Client: What are we starting from?

Consultant: A nanobody designed against a bilaterian mannose-P-dolichol utilization defect 1 protein homolog. All structures and outcomes here are computed, with each change judged from a predicted interface and nothing measured.

Client: These are the sequences.
Target: MAASWVPAWLESLLLFLIPHSCIEELLVNFNIFHVECLKILISKVLGYGIILGSSIVKVPQVIKIVLARSAEGISIYGVLLELTAITNTLAYSYANKYPFSAYGEALFMLFQTAAIAFMVLYFQGKHAAAVGFLGCYAAILSYLLSGMAPMSLLATLHASGMPVVLVSKMIQAIANYRQGHTGQLSAITVFLLTLGSVARIFTSYQETGDSLLIMTYVVSSAANALIALQMVWYWNVSQKPKAE
Nanobody: QVQLQESGGGLVQAGGSLRLSCAASGHTDGLKVMGWFRQAPGKEREFVGAINLNNGRTSYADSVKDRFTISRDNAKNTVYLEMNNLKPEDTAVYYCAARYGGNIKGTGESDFYYWGQGTQVTVSS

The predicted pose of the binder on its target:
Amino acid sequence: MAASWVPAWLESLLLFLIPHSCIEELLVNFNIFHVECLKILISKVLGYGIILGSSIVKVPQVIKIVLARSAEGISIYGVLLELTAITNTLAYSYANKYPFSAYGEALFMLFQTAAIAFMVLYFQGKHAAAVGFLGCYAAILSYLLSGMAPMSLLATLHASGMPVVLVSKMIQAIANYRQGHTGQLSAITVFLLTLGSVARIFTSYQETGDSLLIMTYVVSSAANALIALQMVWYWNVSQKPKAE
Amino acid sequence: QVQLQESGGGLVQAGGSLRLSCAASGHTDGLKVMGWFRQAPGKEREFVGAINLNNGRTSYADSVKDRFTISRDNAKNTVYLEMNNLKPEDTAVYYCAARYGGNIKGTGESDFYYWGQGTQVTVSS
Repeated sequence: MAASWVPAWLESLLLFLIPHSCIEELLVNFNIFHVECLKILISKVLGYGIILGSSIVKVPQVIKIVLARSAEGISIYGVLLELTAITNTLAYSYANKYPFSAYGEALFMLFQTAAIAFMVLYFQGKHAAAVGFLGCYAAILSYLLSGMAPMSLLATLHASGMPVVLVSKMIQAIANYRQGHTGQLSAITVFLLTLGSVARIFTSYQETGDSLLIMTYVVSSAANALIALQMVWYWNVSQKPKAE
Repeated sequence: QVQLQESGGGLVQAGGSLRLSCAASGHTDGLKVMGWFRQAPGKEREFVGAINLNNGRTSYADSVKDRFTISRDNAKNTVYLEMNNLKPEDTAVYYCAARYGGNIKGTGESDFYYWGQGTQVTVSS
């Protein structure tokens, strides 16, 4: 039972994030040092914040391709590799019945990335391949989410993404070092990726305790932090505009 | 407002088996992990094992890893501790505990907020 001074809308919002017992401890008993409840609240706020941010992260790219009627400069292999990693994370987390707040960004990024892959094939004139991709991907996704895929397969698929992400980020870091600047990397994007991946270490630890997920985000955080440090180190160089 | 009630304790000969139950009642809808602790006479309470109520993943202390099994029945809000190949050093009061976070690894006593009254398990030689 919440105190009468707690507005109904606030109680409803908080029940979405934390159990009723935690609302009572934090707001009625003013036990702001109830560590378990605070950890749950912080983890849910961070997790849903990441999900909200990721729900539209690729939408500008989708819009750009549609308006230009061209996907020139976008590698289908890179997009498919990214889609595979996103799919593996979603399937692994879903099969383990982890809270949506711990992995939900994968669902939204999956749709956006699949849309980009379709458009790359479509605007290359490979319309049959584009439709076939959607059918094939839907079949693969349905299998991975069906409960029929063994957990060892899902864990192996998810773990295989770790070296790929690490190599990709290391290639970028080496390129930045060799050229002495970070080029056209967006500062907002780099810092958000770093902060988001760090936050996911905490949310995965708190909400799942799954060593594989935690390690994935530790690796991602280290790689993103390196690039973020390079951006800070080369700050004045990287702000130089490209040729007009 | 969560109540935990252990049952199934008793006396058993070494090498025997015993099954403990812990029924949860009250406002249980936020609980993610239930676990077992034990306290031998003159010793500190120690972790035995835990189970994630949503996915069934378990974690065990090294001393019991091959002998004890934790299972759940979510329809009854009950967790079981199946103890096999019991040894006299397993003699203790066994406590059921519950928490809201989903992490089952590295769990210490301070991470659990709801506790049962305990049930005595005695293993005779």
How do they fit together?

Consultant: Numbering runs sequentially along each chain. In the nanobody's CDR3, R99 forms a salt bridge with target E36, and Y100 rests against target P19, S21, C22, E36 and I40. Binder G102, N103 and K105 hydrogen bond to target Q206, Y205 and S211, respectively. In CDR2, N55 bonds to the backbone of target N96, and R57 pairs with target D210.

Client: What about R to Y at position 99, D to V at 111 and Y to G at 113, all in CDR3?

Consultant: That variant is a poorer predicted binder, with no reliable placement. It gives up the charge that pairs with target E36 and the ring lying against target H34. Either loss could matter.

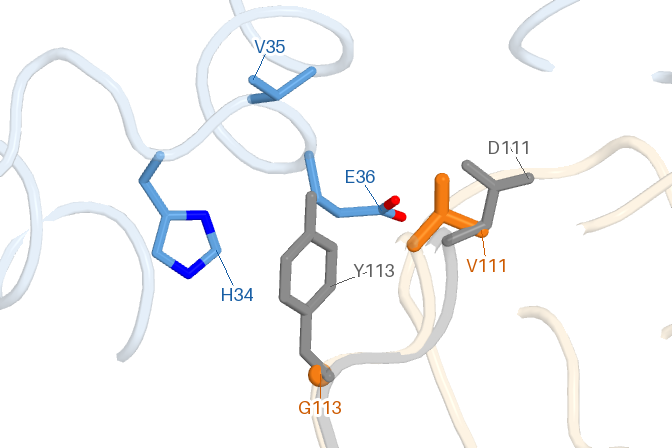
The swaps at 111 and 113 on the earlier pose near target H34 and E36, with old side chains gray, new ones orange and target residues blue. Here and below, any dashes link polar atoms that lie close in one sampled model; the text follows the consensus of the predictions, so the two can differ.

Client: And G to L at position 101, also in CDR3?

Consultant: This swap is predicted to improve binding. Glycine offered only a backbone hydrogen bond to target E36, whereas leucine nestles against target K39, I40 and Q206, probably burying nonpolar surface. Binder N103 also gains bonds to the backbone of target Y205 and Q206. This becomes the parent sequence, the one later swaps build on.

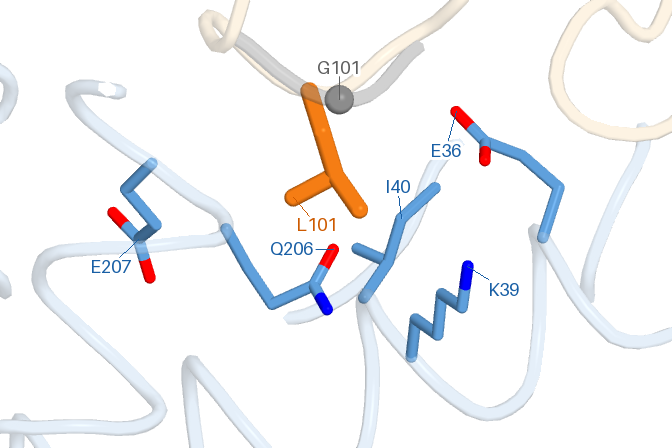
G to L at position 101, beside target K39, I40 and Q206.

Client: N to K at position 54, R to G at 57, R to Y at 99 and G to E at 102?

Consultant: Together they are computed to be strongly unfavorable. No dependable pose emerges, but the arginines' salt bridges to target D210 and E36 are removed, and an acid lands near target E207. The parent sequence stays.

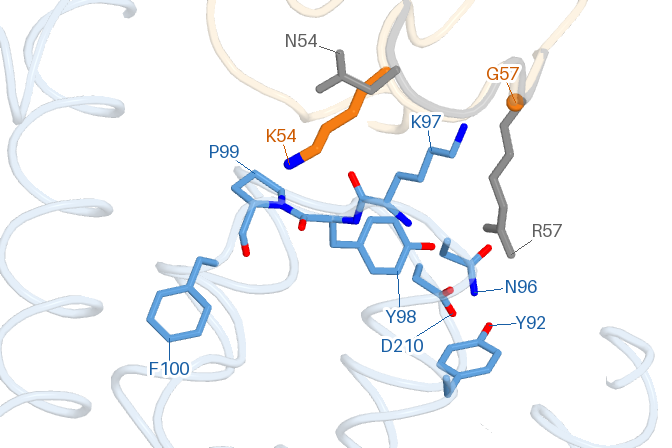
The swaps at 54 and 57 on the earlier pose, near target K97, Y98 and D210.

Client: R to D at position 99, G to A at 102, D to N at 111 and Y to M at 114?

Consultant: These are expected to reduce affinity sharply, and the placement is uncertain. Aspartate at 99 would plausibly repel target E36. The parent sequence's salt bridge from D111 to target K39 is forfeited too, as is the hydroxyl of Y114 that bonds to target S21.

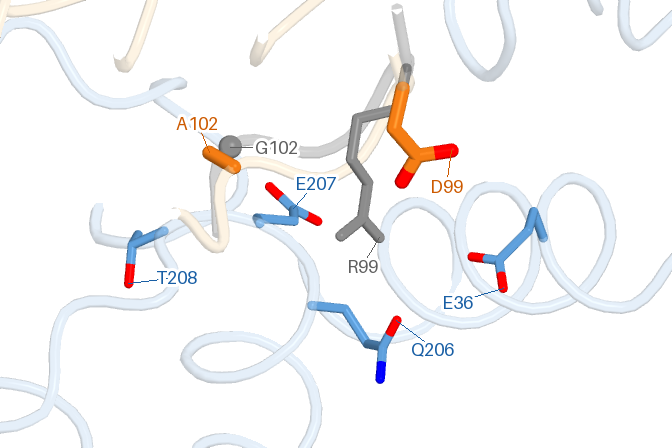
The swaps at 99 and 102, with target E36 and Q206.

Client: V to T at position 33 in CDR1, with N to A at 54, R to L at 57 and Y to L at 113?

Consultant: The combination is predicted to destabilize the complex. Leucine at 57 loses the arginine's bonds to target Y92, N96, Y98 and D210, and binder N103 loosens its hold. A54 rests on target K97, L113 trades target S21 and H34 for E36, and position 33 has no lasting contact either way. No single cause can be isolated.

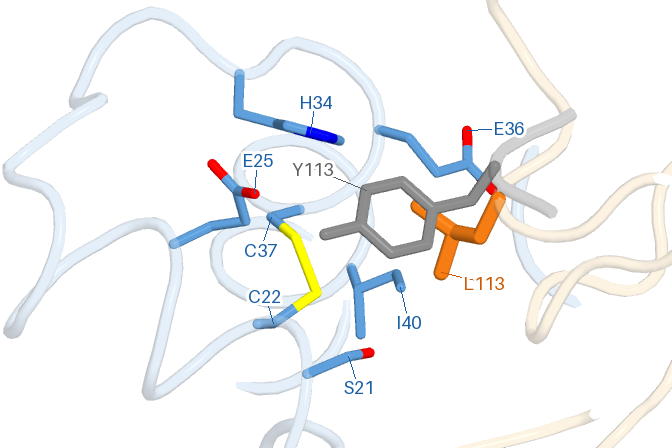
Y to L at position 113, among target S21, H34 and E36.

Client: N to D at position 55, L to F at 101, N to D at 103 and D to N at 111?

Consultant: This is a much poorer predicted binder, without a trustworthy pose. Asparagines 55 and 103 bond to the target backbone at N96 and Y205, and aspartate cannot donate such hydrogen bonds. Phenylalanine may also fit the leucine's space badly.

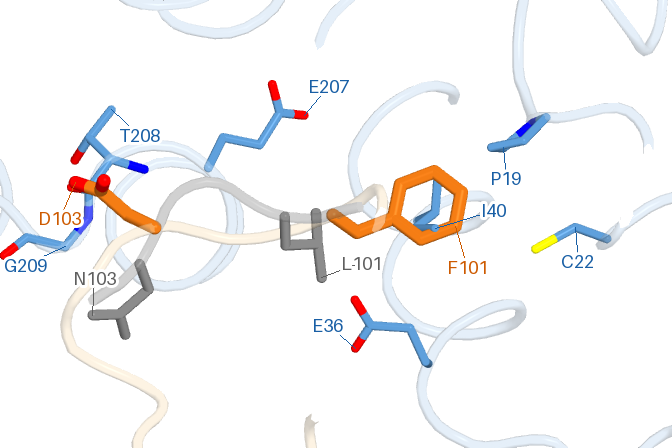
The swaps at 101 and 103 on the earlier pose, near target I40 and G209.

Client: D to E at position 111 alone?

Consultant: Predicted binding is essentially unchanged. The longer acid only grazes target E36 and K39, losing the salt bridge, while binder Y113 gains a hydrogen bond to target H34. That bridge seems dispensable here, and the parent sequence keeps aspartate.

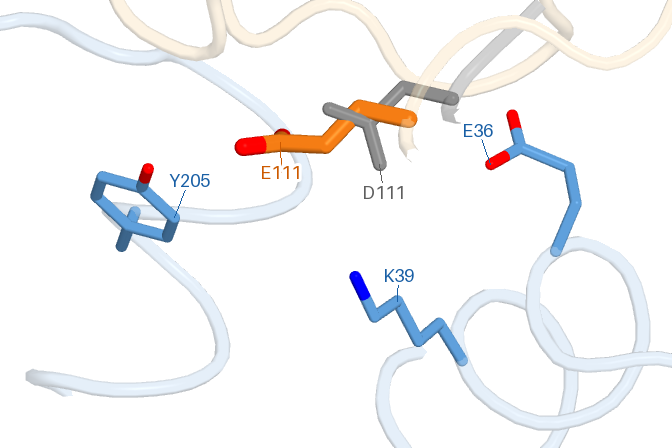
D to E at position 111, near target E36 and K39.

Client: R to Y at position 99, L to W at 101, G to Y at 102 and Y to G at 113?

Consultant: They are predicted to impair binding severely. With no credible pose, I can only infer that the new rings crowd the loop near target I40 and Q206, while the charge partner for E36 disappears.

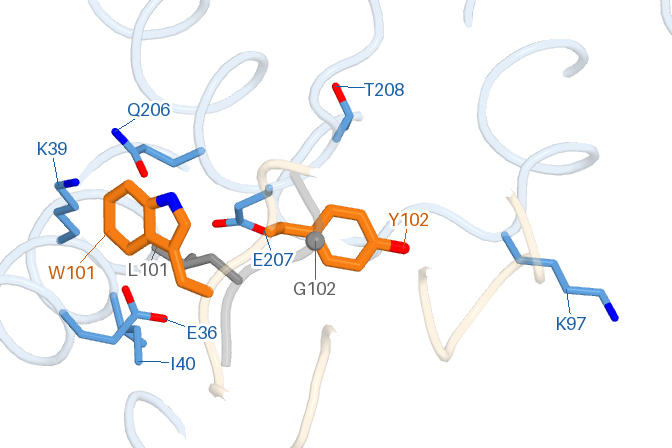
The swaps at 101 and 102 on the earlier pose, near target I40 and Q206.

Client: Y to T at position 100, L to G at 101, G to F at 102 and Y to M at 114?

Consultant: That set is computed to be highly unfavorable, and its placement is doubtful. Shrinking 100 and 101 strips away side chains covering target P19, K39 and I40, which bulk at 102 probably cannot replace.

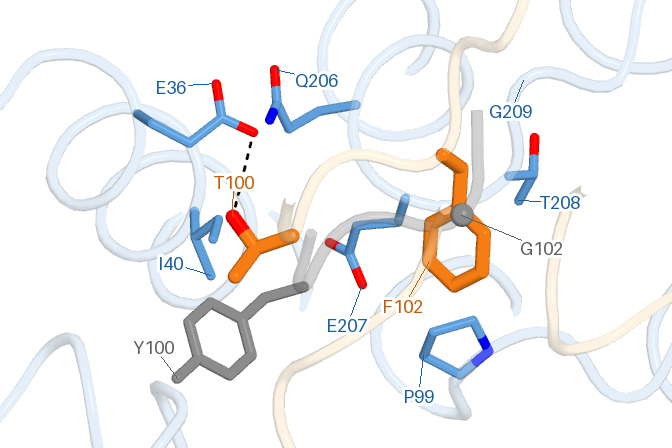
The swaps at 100 and 102, with target I40 and Q206.

Client: N to M at position 103, K to Q at 105 and Y to N at 114?

Consultant: Expected affinity falls steeply, and no convincing pose remains. K105 only brushed target S211, so the likelier costs are the amide of 103, which bonds to the backbone of target Y205, and the reach of Y114 to target S21.

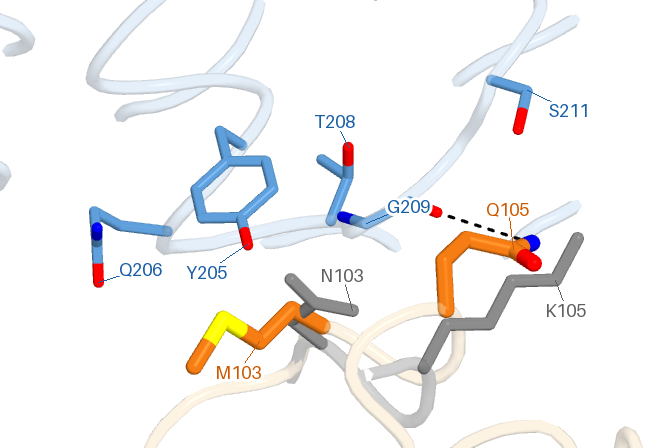
The swaps at 103 and 105, near target Y205, G209 and S211.

Client: N to L at position 55, R to N at 57, Y to M at 100 and Y to R at 113?

Consultant: These are predicted to destabilize the complex greatly. They remove polar groups that bond to target N96 and D210, plus the rings against P19 and H34. The pose is too uncertain to say which loss dominates.

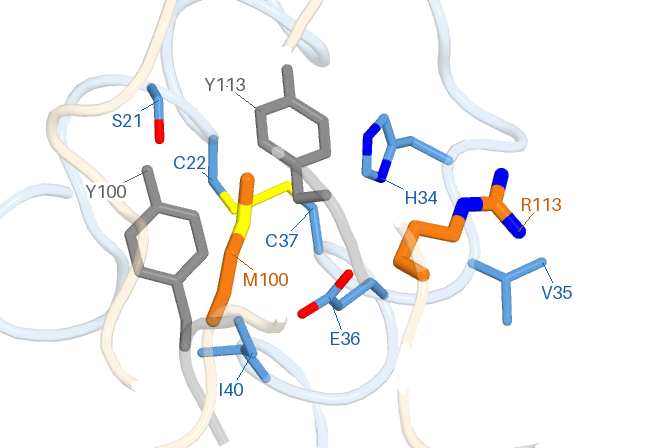
The swaps at 100 and 113, near target H34, E36 and I40.

Client: R to S at position 99, L to I at 101, G to P at 102 and Y to W at 114?

Consultant: The result is a far poorer predicted binder, with no settled placement. Serine cannot form the salt bridge to target E36. Proline restricts the loop and lacks a backbone NH, which may upset the pairing with target Q206.

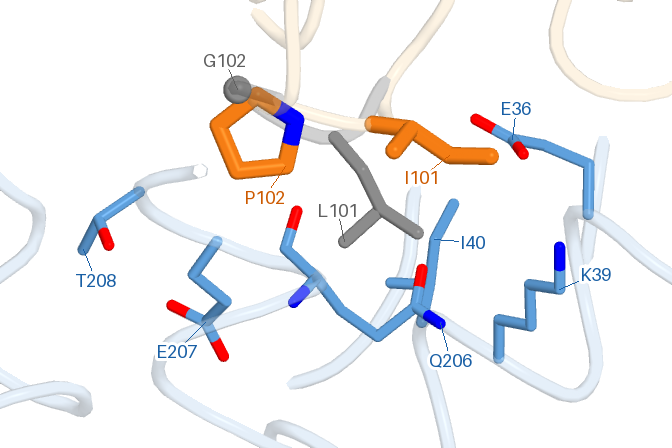
The swaps at 101 and 102 on the earlier pose, near target I40 and Q206.

Client: R to A at position 57, G to A at 102 and Y to I at 113?

Consultant: This variant is expected to enhance affinity and becomes the parent sequence. A102 keeps the backbone bond to target Q206 and adds contact with E207 and T208, while I113 lies against target H34 and E36. Binder N52 and N54 gain bonds to the target backbone as N55 and N103 lose theirs. A57 makes no lasting contact, so the arginine's network appears expendable, and its loss alone may not explain the earlier setbacks.

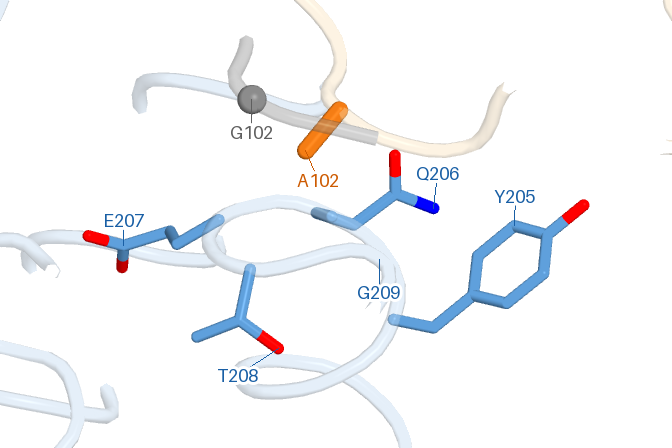
G to A at position 102, beside target Q206, E207 and T208.

Client: N to F at position 52 in CDR2, A to G at 102, D to E at 111 and I to L at 113?

Consultant: These are computed to be favorable, giving a new parent sequence with a shifted pose. F52 exchanges a hydrogen bond to the backbone of target T208 for packing against Y98. G102 retains the bond to target Q206, E111 now forms a salt bridge with target K39, and L113 sits on target C22 and E36. The credit cannot be divided, though glutamate alone made no real difference earlier.

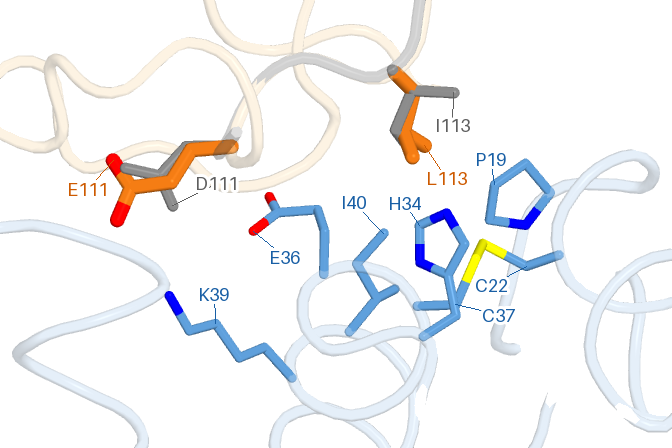
The swaps at 111 and 113 near target C22, E36 and K39, with the old binder laid onto the new pose.

Client: N to R at position 55, G to Y at 102 and S to K at 110?

Consultant: They are predicted to impair binding badly, leaving no reliable pose. Arginine replaces the amide bonded to target N96, and tyrosine may crowd target Q206. S110 scarcely met the target, so contacts say little about that swap.

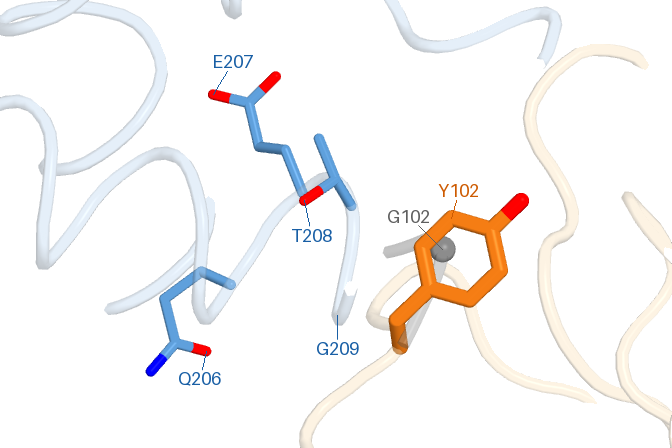
G to Y at position 102, near target Q206, E207 and T208.

Client: Which design comes out best overall?

Consultant: The one carrying F52, A57, L101, E111 and L113. It is a far better predicted binder than the start, although confidence in its interface is only moderate.
Final sequence: QVQLQESGGGLVQAGGSLRLSCAASGHTDGLKVMGWFRQAPGKEREFVGAIFLNNGATSYADSVKDRFTISRDNAKNTVYLEMNNLKPEDTAVYYCAARYLGNIKGTGESEFLYWGQGTQVTVSS

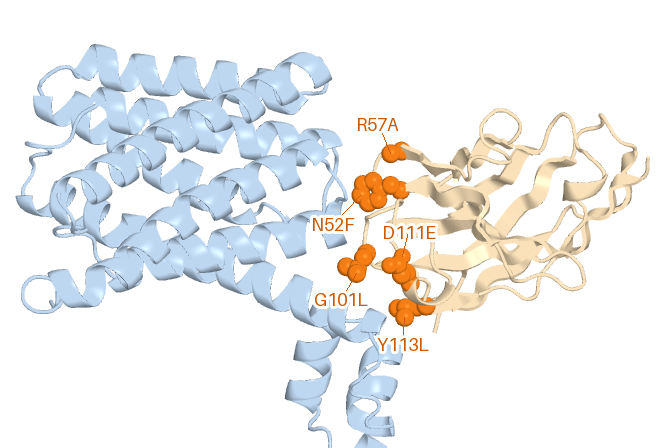
The final complex, with the target pale blue, the binder pale orange and side chains that differ from the start as orange spheres.

Client: So what does this target want from a binder?

Consultant: The predictions favor nonpolar cover for target I40 and its neighbors, from binder Y100 and L101. Only the leucine's benefit is isolated. They also favor arginine at 99 opposite target E36, glycine or alanine at 102 against target Q206, and hydrogen bonding from N55, N103 and Y114 to target N96, Y205 and S21. An aromatic at 52, an acid at 111 and leucine or isoleucine at 113 fit well in combination, while 57 can be small.

They disfavor replacing R99, putting anything larger than alanine at 102, and removing those hydrogen-bonding groups. Each such change comes bundled with others, so these warnings remain inferences.